Effects of nanobody mutations at a mixed polar and nonpolar site on a Xanthomonadaceae shikimate kinase

The site studied here, on shikimate kinase from Xanthomonadaceae, places opposite charges close to nonpolar side chains. A glutamate, a leucine and an arginine share one helix, with a tyrosine on a nearby strand and a proline in a loop. The chemical problem for a binder is to cover the nonpolar surface without stripping water from charged groups that then have no partner. The binder is a nanobody (VHH) of 118 residues, with binding loops CDR1, CDR2 and CDR3. Every structure and every effect on binding described here comes from computation, not experiment.

Target sequence, possibly a single domain of the protein: MAESIVVYGPMASGKSLNAEAICQAYGLKRVVELDERLQRKGEDWQLSQNDVVMLTNDQALAERTAQRMRVKTVAITEARLRVGAAWRALR

Starting nanobody: QVQLVESGGGLVQAGGSLRLSCVVSGSTISTNGMGWYRQAPGKQRELVAAIFTDGGTNYVDSVKGRFTISKDNAKKTVYLQMNSLKPEDTADYFCNLELARPPYPSVWGQGTQVTVSS

Residues are numbered sequentially along each chain, not by an antibody scheme. Mutations are always in the binder, and each mutant is built on and compared with the running best. At first this is the starting nanobody, which cannot be placed reliably on the target.

Mutant 1. Glu98Met, in CDR3, has a loss of binding as its predicted consequence. The mutation exchanges a negative charge for a flexible, nonpolar side chain. Neither the mutant nor the starting nanobody settles into a dependable position, so no contact explains the difference. The mutation is not kept.

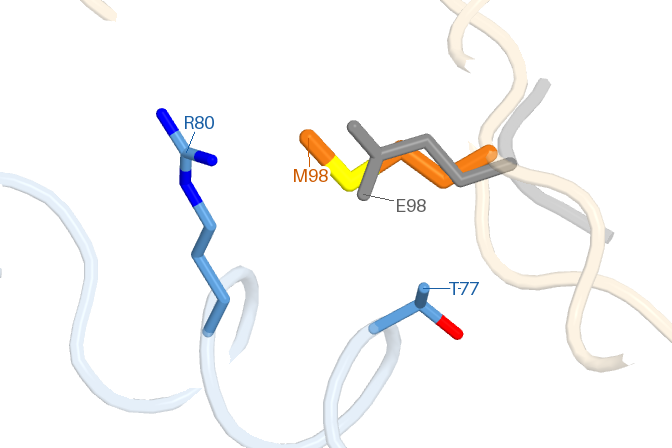
Glu98Met near target Thr77 and Arg80, with the old side chain in gray, the new one in orange and target residues in blue. Here and below, any dashes link polar atoms that lie close in one sampled model; only those that persist from model to model count as bonds in the text.

Mutant 2. Adding Glu98Met/Tyr104Phe to the binder should make binding weaker. The second mutation, also in CDR3, removes a hydroxyl while retaining the aromatic ring. The binding mode is again uncertain before and after, and Glu98Met is unfavorable alone, so little can be said about Phe104 itself. The starting nanobody remains the running best.

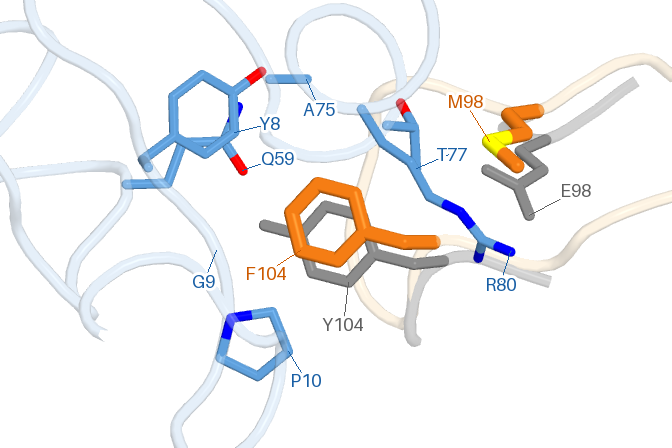
Glu98Met/Tyr104Phe with target Tyr8, Gly9, Pro10, Gln59, Ala75, Thr77 and Arg80.

Mutant 3. For Gly33Val, in CDR1, the prediction in a word is better. The nanobody now takes up a well-defined position, with Val33 resting against Glu78 and Leu81 on the target helix. Glycine has no side chain to offer, whereas valine plausibly fills a gap over the leucine and the carbon stem of the glutamate. It may also stiffen the loop. This mutant becomes the running best.

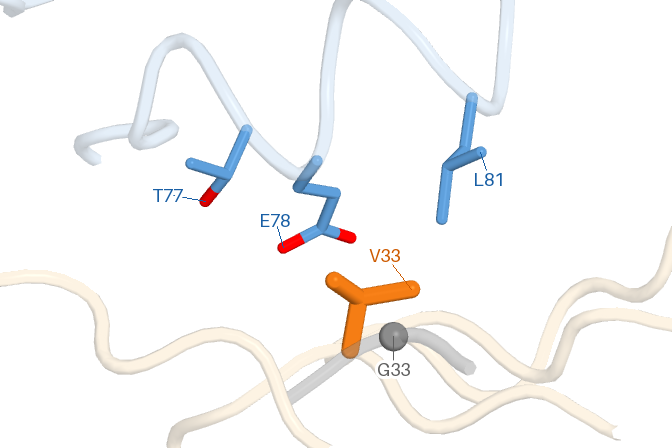
Gly33Val with target Thr77, Glu78 and Leu81.

Mutant 4. Ala50Gln, in CDR2, brings a large computed loss in complex formation. Ala50 only grazes target Leu81, and with glutamine in its place the binding mode is no longer defined. A light contact need not mean spare room: the longer, polar side chain probably crowds the leucine, which offers no side-chain partner for its amide. Ala50 is retained.

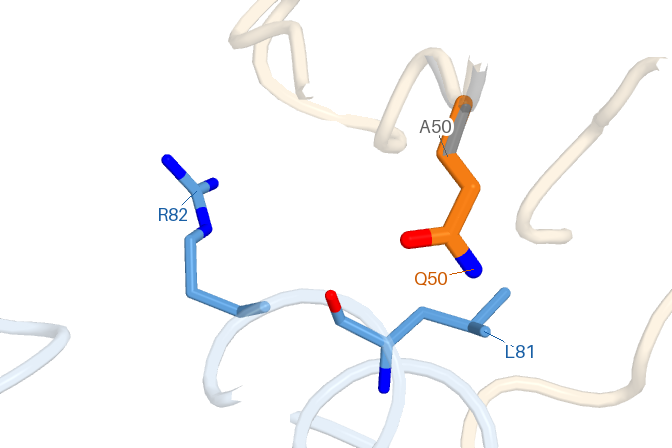
Ala50Gln overlaid on the earlier design's pose, with target Leu81 and Arg82.

Mutant 5. Introducing Phe52Asn into CDR2 should weaken binding greatly. In the running best, the Phe52 ring lies across target Glu78, Leu81 and Arg82, which occupy adjacent turns of the helix. The mutant has no reliable placement. A flat nonpolar ring can cover both the leucine and the carbon stems of its charged neighbors, and a small amide presumably cannot. Phe52 stays.

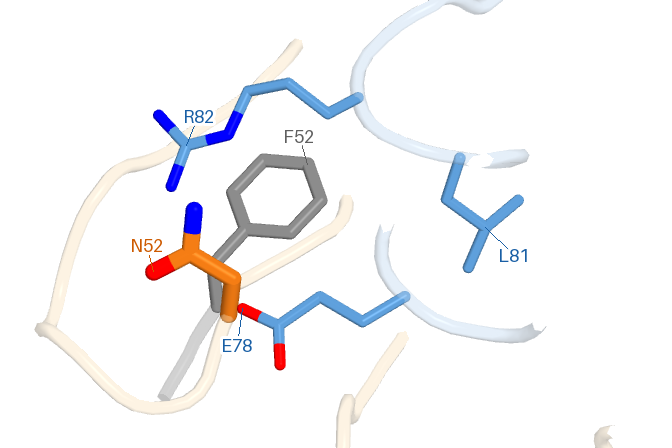
Phe52Asn overlaid on the earlier design's pose, with target Glu78, Leu81 and Arg82.

Mutant 6. The computed verdict on Val33Arg/Phe52Lys is much worse. Binder Val33 and Phe52 both touch target Glu78 and Leu81, with Phe52 also reaching Arg82, and the defined complex is lost when they are replaced. Positive charges might pair with Glu78, but here they probably cost nonpolar cover over Leu81 and may repel Arg82. The two effects cannot be separated, and neither mutation is kept.

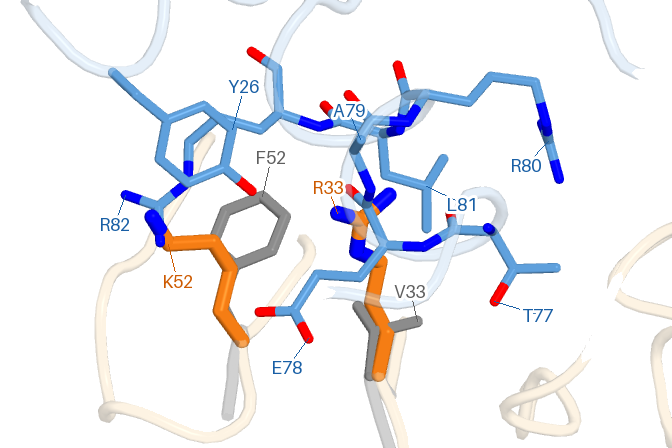
Val33Arg/Phe52Lys overlaid on the earlier design's pose, with target Tyr26 and Thr77 through Arg82.

Mutant 7. The predicted result of Phe52Tyr is a large loss of binding. Although tyrosine keeps the ring that meets target Glu78, Leu81 and Arg82, the mutant cannot be positioned with confidence. The only addition is a hydroxyl, which may lack either room or a hydrogen-bond partner. Aromatic character alone is evidently not enough, and the running best is unchanged.

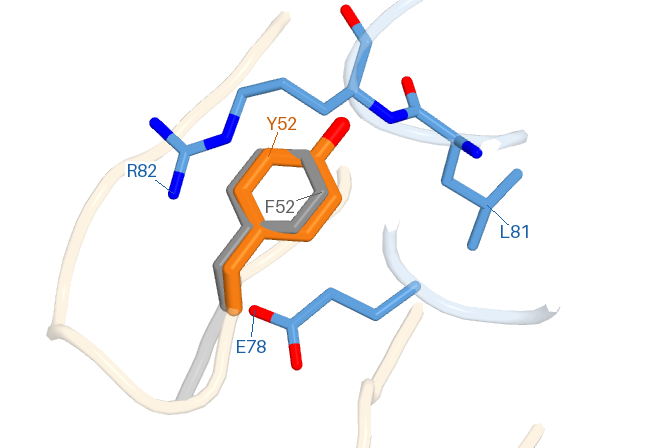
Phe52Tyr overlaid on the earlier design's pose, with target Glu78, Leu81 and Arg82.

Mutant 8. With Asp54Gln in CDR2, binding should be much weaker. Binder Asp54 forms a salt bridge with target Arg82 while sitting close to the like charge of Glu78. A neutral glutamine would remove both the attraction and the repulsion, and the mutant has no settled binding mode. This suggests that the salt bridge outweighs the repulsion, although the extra length of glutamine may also matter. Asp54 is retained.

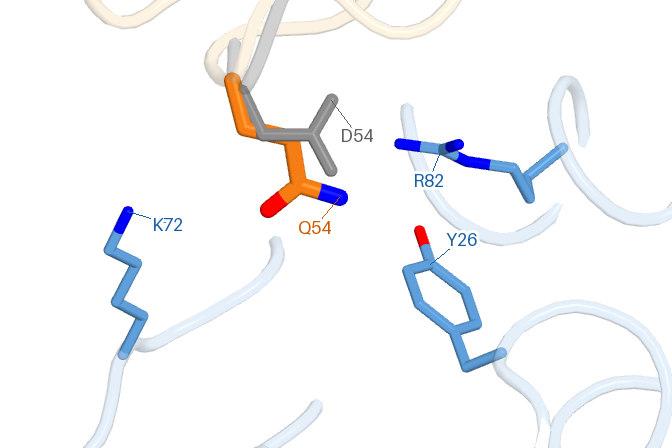
Asp54Gln overlaid on the earlier design's pose, with target Tyr26, Lys72 and Arg82.

Mutant 9. Val33Ile is, in short, predicted to be far worse. Valine fits against target Glu78 and Leu81, but isoleucine, only one carbon larger, leaves the placement of the nanobody uncertain. Together with the glycine result, this points to a narrow size window, in which valine fills the available space and a larger side chain overfills it. Val33 stays.

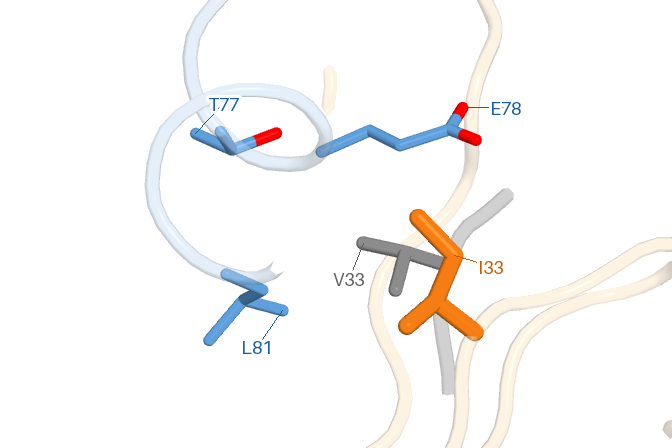
Val33Ile with target Thr77, Glu78 and Leu81.

Mutant 10. Asn58Asp, in CDR2, carries a modelled loss of binding. Binder Asn58 forms a hydrogen bond with the backbone of target Leu81, whereas Asp58 makes no lasting contact with the target. The asparagine amide probably donates to a backbone carbonyl, which a carboxylate of the same size cannot do. The mutation is not carried forward.

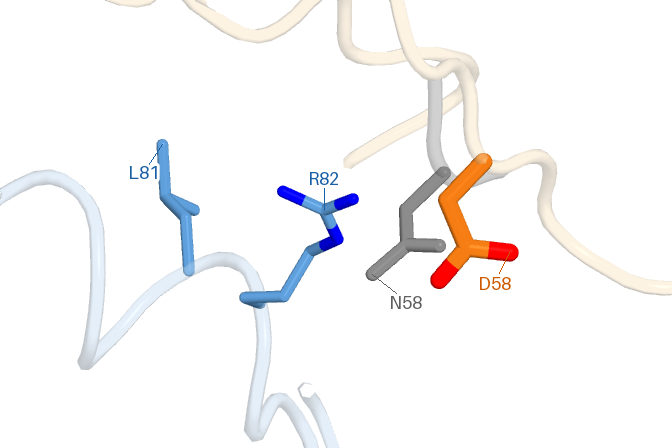
Asn58Asp with target Leu81 and Arg82.

Mutant 11. Adding Phe52Ser/Leu99Gly should make binding far weaker. The first mutation removes the ring that covers target Glu78, Leu81 and Arg82, and the second removes a CDR3 side chain that only brushes Thr77. No dependable complex remains. Loss of the ring could be sufficient, given the other results at position 52, but the contribution of Gly99 is not isolated. Both mutations are discarded.

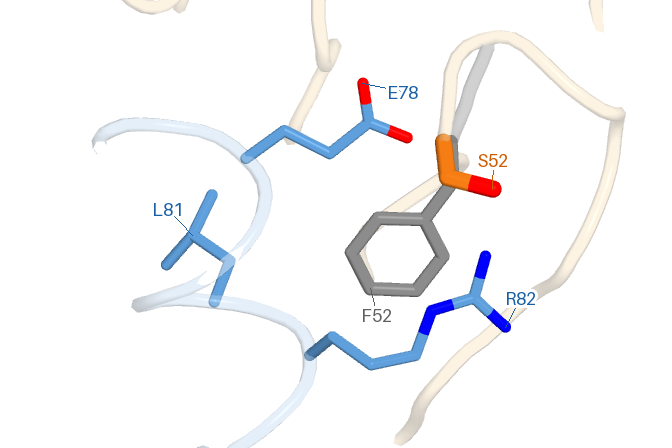
Phe52Ser overlaid on the earlier design's pose, with target Glu78, Leu81 and Arg82.

Mutant 12. The prediction for Tyr104Arg comes down to much worse. Binder Tyr104 rests on a second patch of the target, formed by Tyr8, Gly9, Pro10 and Thr77, and the arginine mutant has no well-defined position. This uncharged patch probably suits a rigid ring better than a flexible side chain whose positive charge finds no counterpart there. The running best is unchanged.

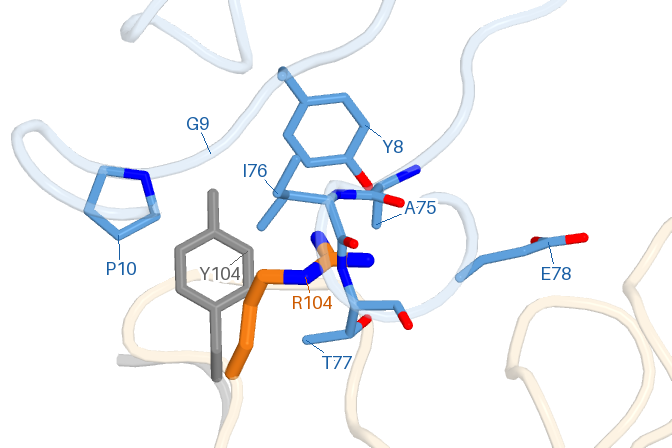
Tyr104Arg overlaid on the earlier design's pose, with target Tyr8, Gly9, Pro10 and Ala75 through Glu78.

Mutant 13. For Leu99Phe, the computed effect on complex formation is a large loss. Binder Leu99 makes only marginal contact with target Thr77, yet the phenylalanine mutant cannot be placed reliably. Direct contacts do not explain this result; the leucine may instead help to shape CDR3. Leu99 is retained.

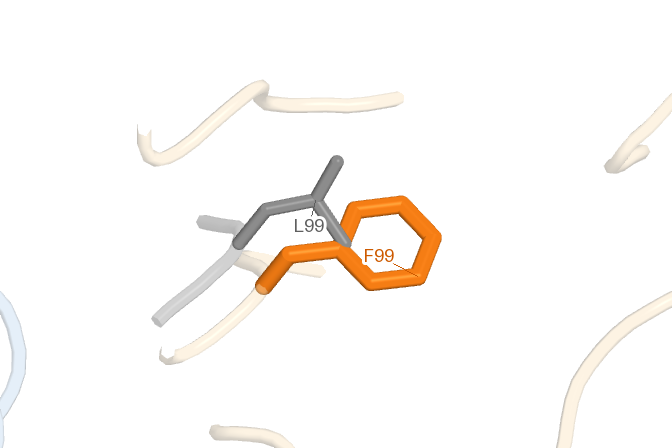
Leu99Phe, with no target residue close enough to be drawn.

Mutant 14. Adding Glu98Met to the running best, which now carries Val33, should make binding tighter. Binder Glu98 lies against target Thr77 and forms a salt bridge with Arg80, while Met98 keeps the Thr77 contact and gives up the bridge. Elsewhere, binder Asp54 is no longer close to the like charge of target Glu78, Val33 loses contact with Leu81, and Tyr104 loses contact with Gly9. Methionine may be less costly to bury against Thr77 than a carboxylate, and the relief of repulsion may help. The same mutation is unfavorable in mutant 1, so its predicted value depends on the Val33 background, perhaps because the nanobody must first be seated on the helix. This mutant becomes the running best.

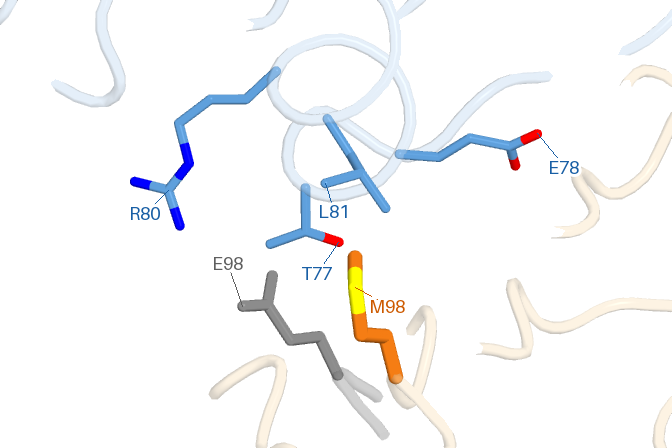
Glu98Met with target Thr77, Glu78, Arg80 and Leu81.

Mutant 15. In brief, Tyr104Phe/Pro105Gly is predicted to be far better. Binder Tyr104 touches target Tyr8, Pro10 and Thr77, and Phe104 keeps these contacts while also reaching Ala75 and Ile76. Position 105 has no persistent target contact as either proline or glycine. Removing the hydroxyl may let the ring sit deeper in the nonpolar patch, and glycine may give CDR3 the freedom to put it there. Neither mutation is tested alone, so the gain belongs to the pair, and both are carried forward.

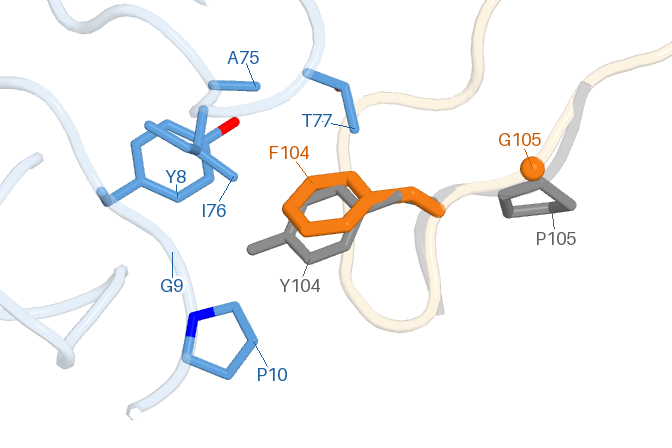
Tyr104Phe/Pro105Gly with target Tyr8, Gly9, Pro10, Ala75, Ile76 and Thr77.

Mutant 16. Pro102Arg, in CDR3, leads to a predicted loss of binding. Binder Pro102 lightly touches target Gln59, whereas Arg102 lies against Pro10. At the same time, binder Phe104 gains contact with target Gly9 but leaves Ala75 and Ile76. Replacing the rigid proline seems to shift the loop and draw the ring out of its seat, a cost that the new contacts do not repay. Pro102 stays.

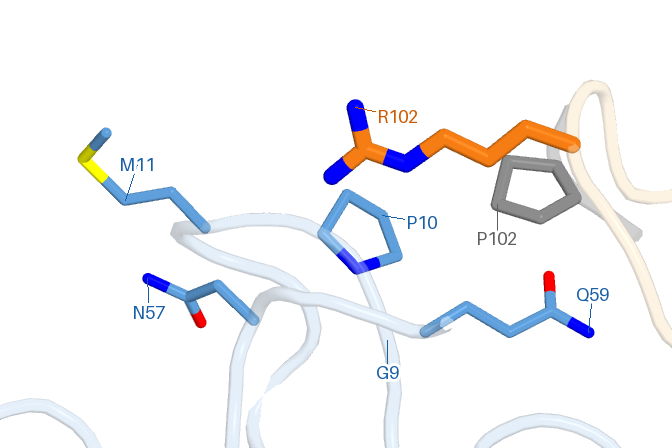
Pro102Arg with target Gly9, Pro10, Met11, Asn57 and Gln59.

Mutant 17. Introducing Val33Tyr/Phe52Leu should weaken binding substantially. In the running best, Val33 touches target Glu78, and Phe52 spans Glu78, Leu81 and Arg82. Moving the aromatic ring from position 52 to position 33 leaves the binding mode unresolved. Tyrosine may overfill the space at 33, and leucine may cover too little of the helix, but the pair does not show which matters more. Neither is kept.

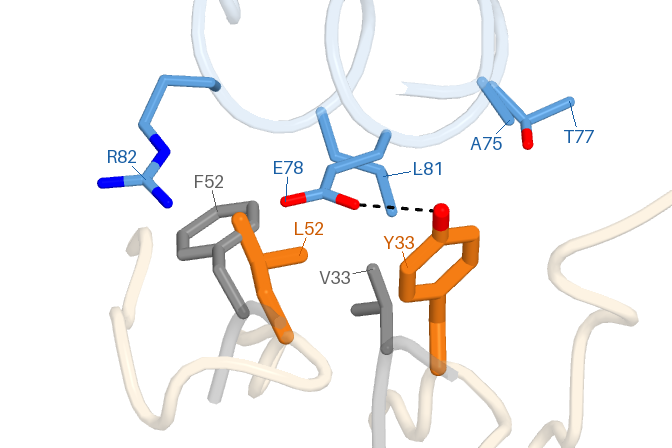
Val33Tyr/Phe52Leu with target Ala75, Thr77, Glu78, Leu81 and Arg82.

Mutant 18. The computed outcome of Phe52Val is, simply, much worse. Without the ring over target Glu78, Leu81 and Arg82, the nanobody again has no reliable position. Valine is nonpolar but short and branched, so hydrophobicity alone does not appear to suffice. Taken together, the substitutions at position 52 suggest a need for the particular size and flat, nonpolar shape of phenylalanine, which is retained.

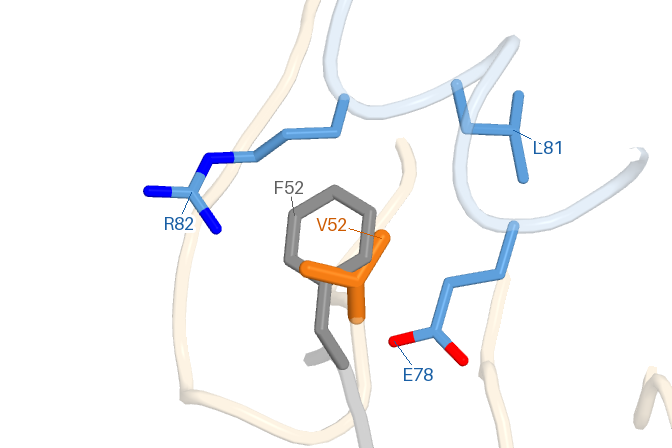
Phe52Val with target Glu78, Leu81 and Arg82.

The best design overall is mutant 15, which carries Gly33Val/Glu98Met/Tyr104Phe/Pro105Gly. It is predicted to bind far better than the starting nanobody, and its interface is modelled with confidence.

Final sequence: QVQLVESGGGLVQAGGSLRLSCVVSGSTISTNVMGWYRQAPGKQRELVAAIFTDGGTNYVDSVKGRFTISKDNAKKTVYLQMNSLKPEDTADYFCNLMLARPPFGSVWGQGTQVTVSS

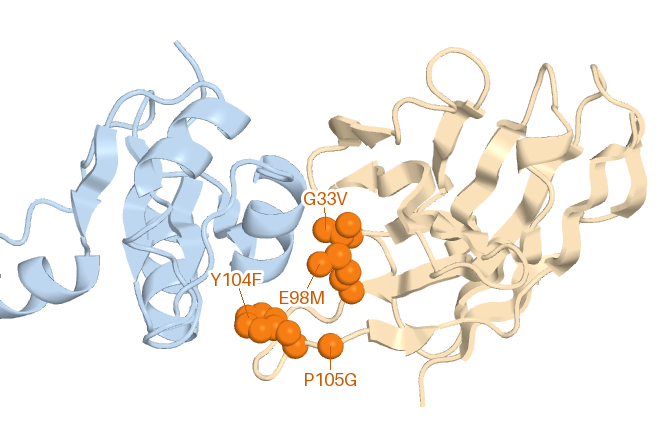
The whole final complex, with the target in pale blue, the binder in pale orange and the side chains that differ from the start as orange spheres.

The predictions favor a binder that engages two neighboring surfaces. On the target helix, they favor a compact valine at binder position 33 against Glu78, a phenylalanine at 52 across Glu78, Leu81 and Arg82, and an aspartate at 54 to pair with Arg82. Binder Thr53 also rests against Glu78 and hydrogen-bonds to it, including through the backbone, although this position is not varied. Alanine is preferred to glutamine at 50, and asparagine to aspartate at 58.

On the second surface, the predictions favor a phenylalanine at binder position 104, together with glycine at 105, with the ring seated among target Tyr8, Pro10, Ala75, Ile76 and Thr77. A nonpolar methionine at 98 suits Thr77 once Val33 is present, and binder Ala100 adds a backbone hydrogen bond to Tyr8.

The changes to avoid, on these predictions, are a side chain larger than valine at 33, any of the tested replacements for Phe52, loss of the negative charge at 54, phenylalanine at 99, and arginine at 102 or 104. Overall, the modelled site favors closely fitted nonpolar side chains, supported by hydrogen bonds and a salt bridge to target Arg82.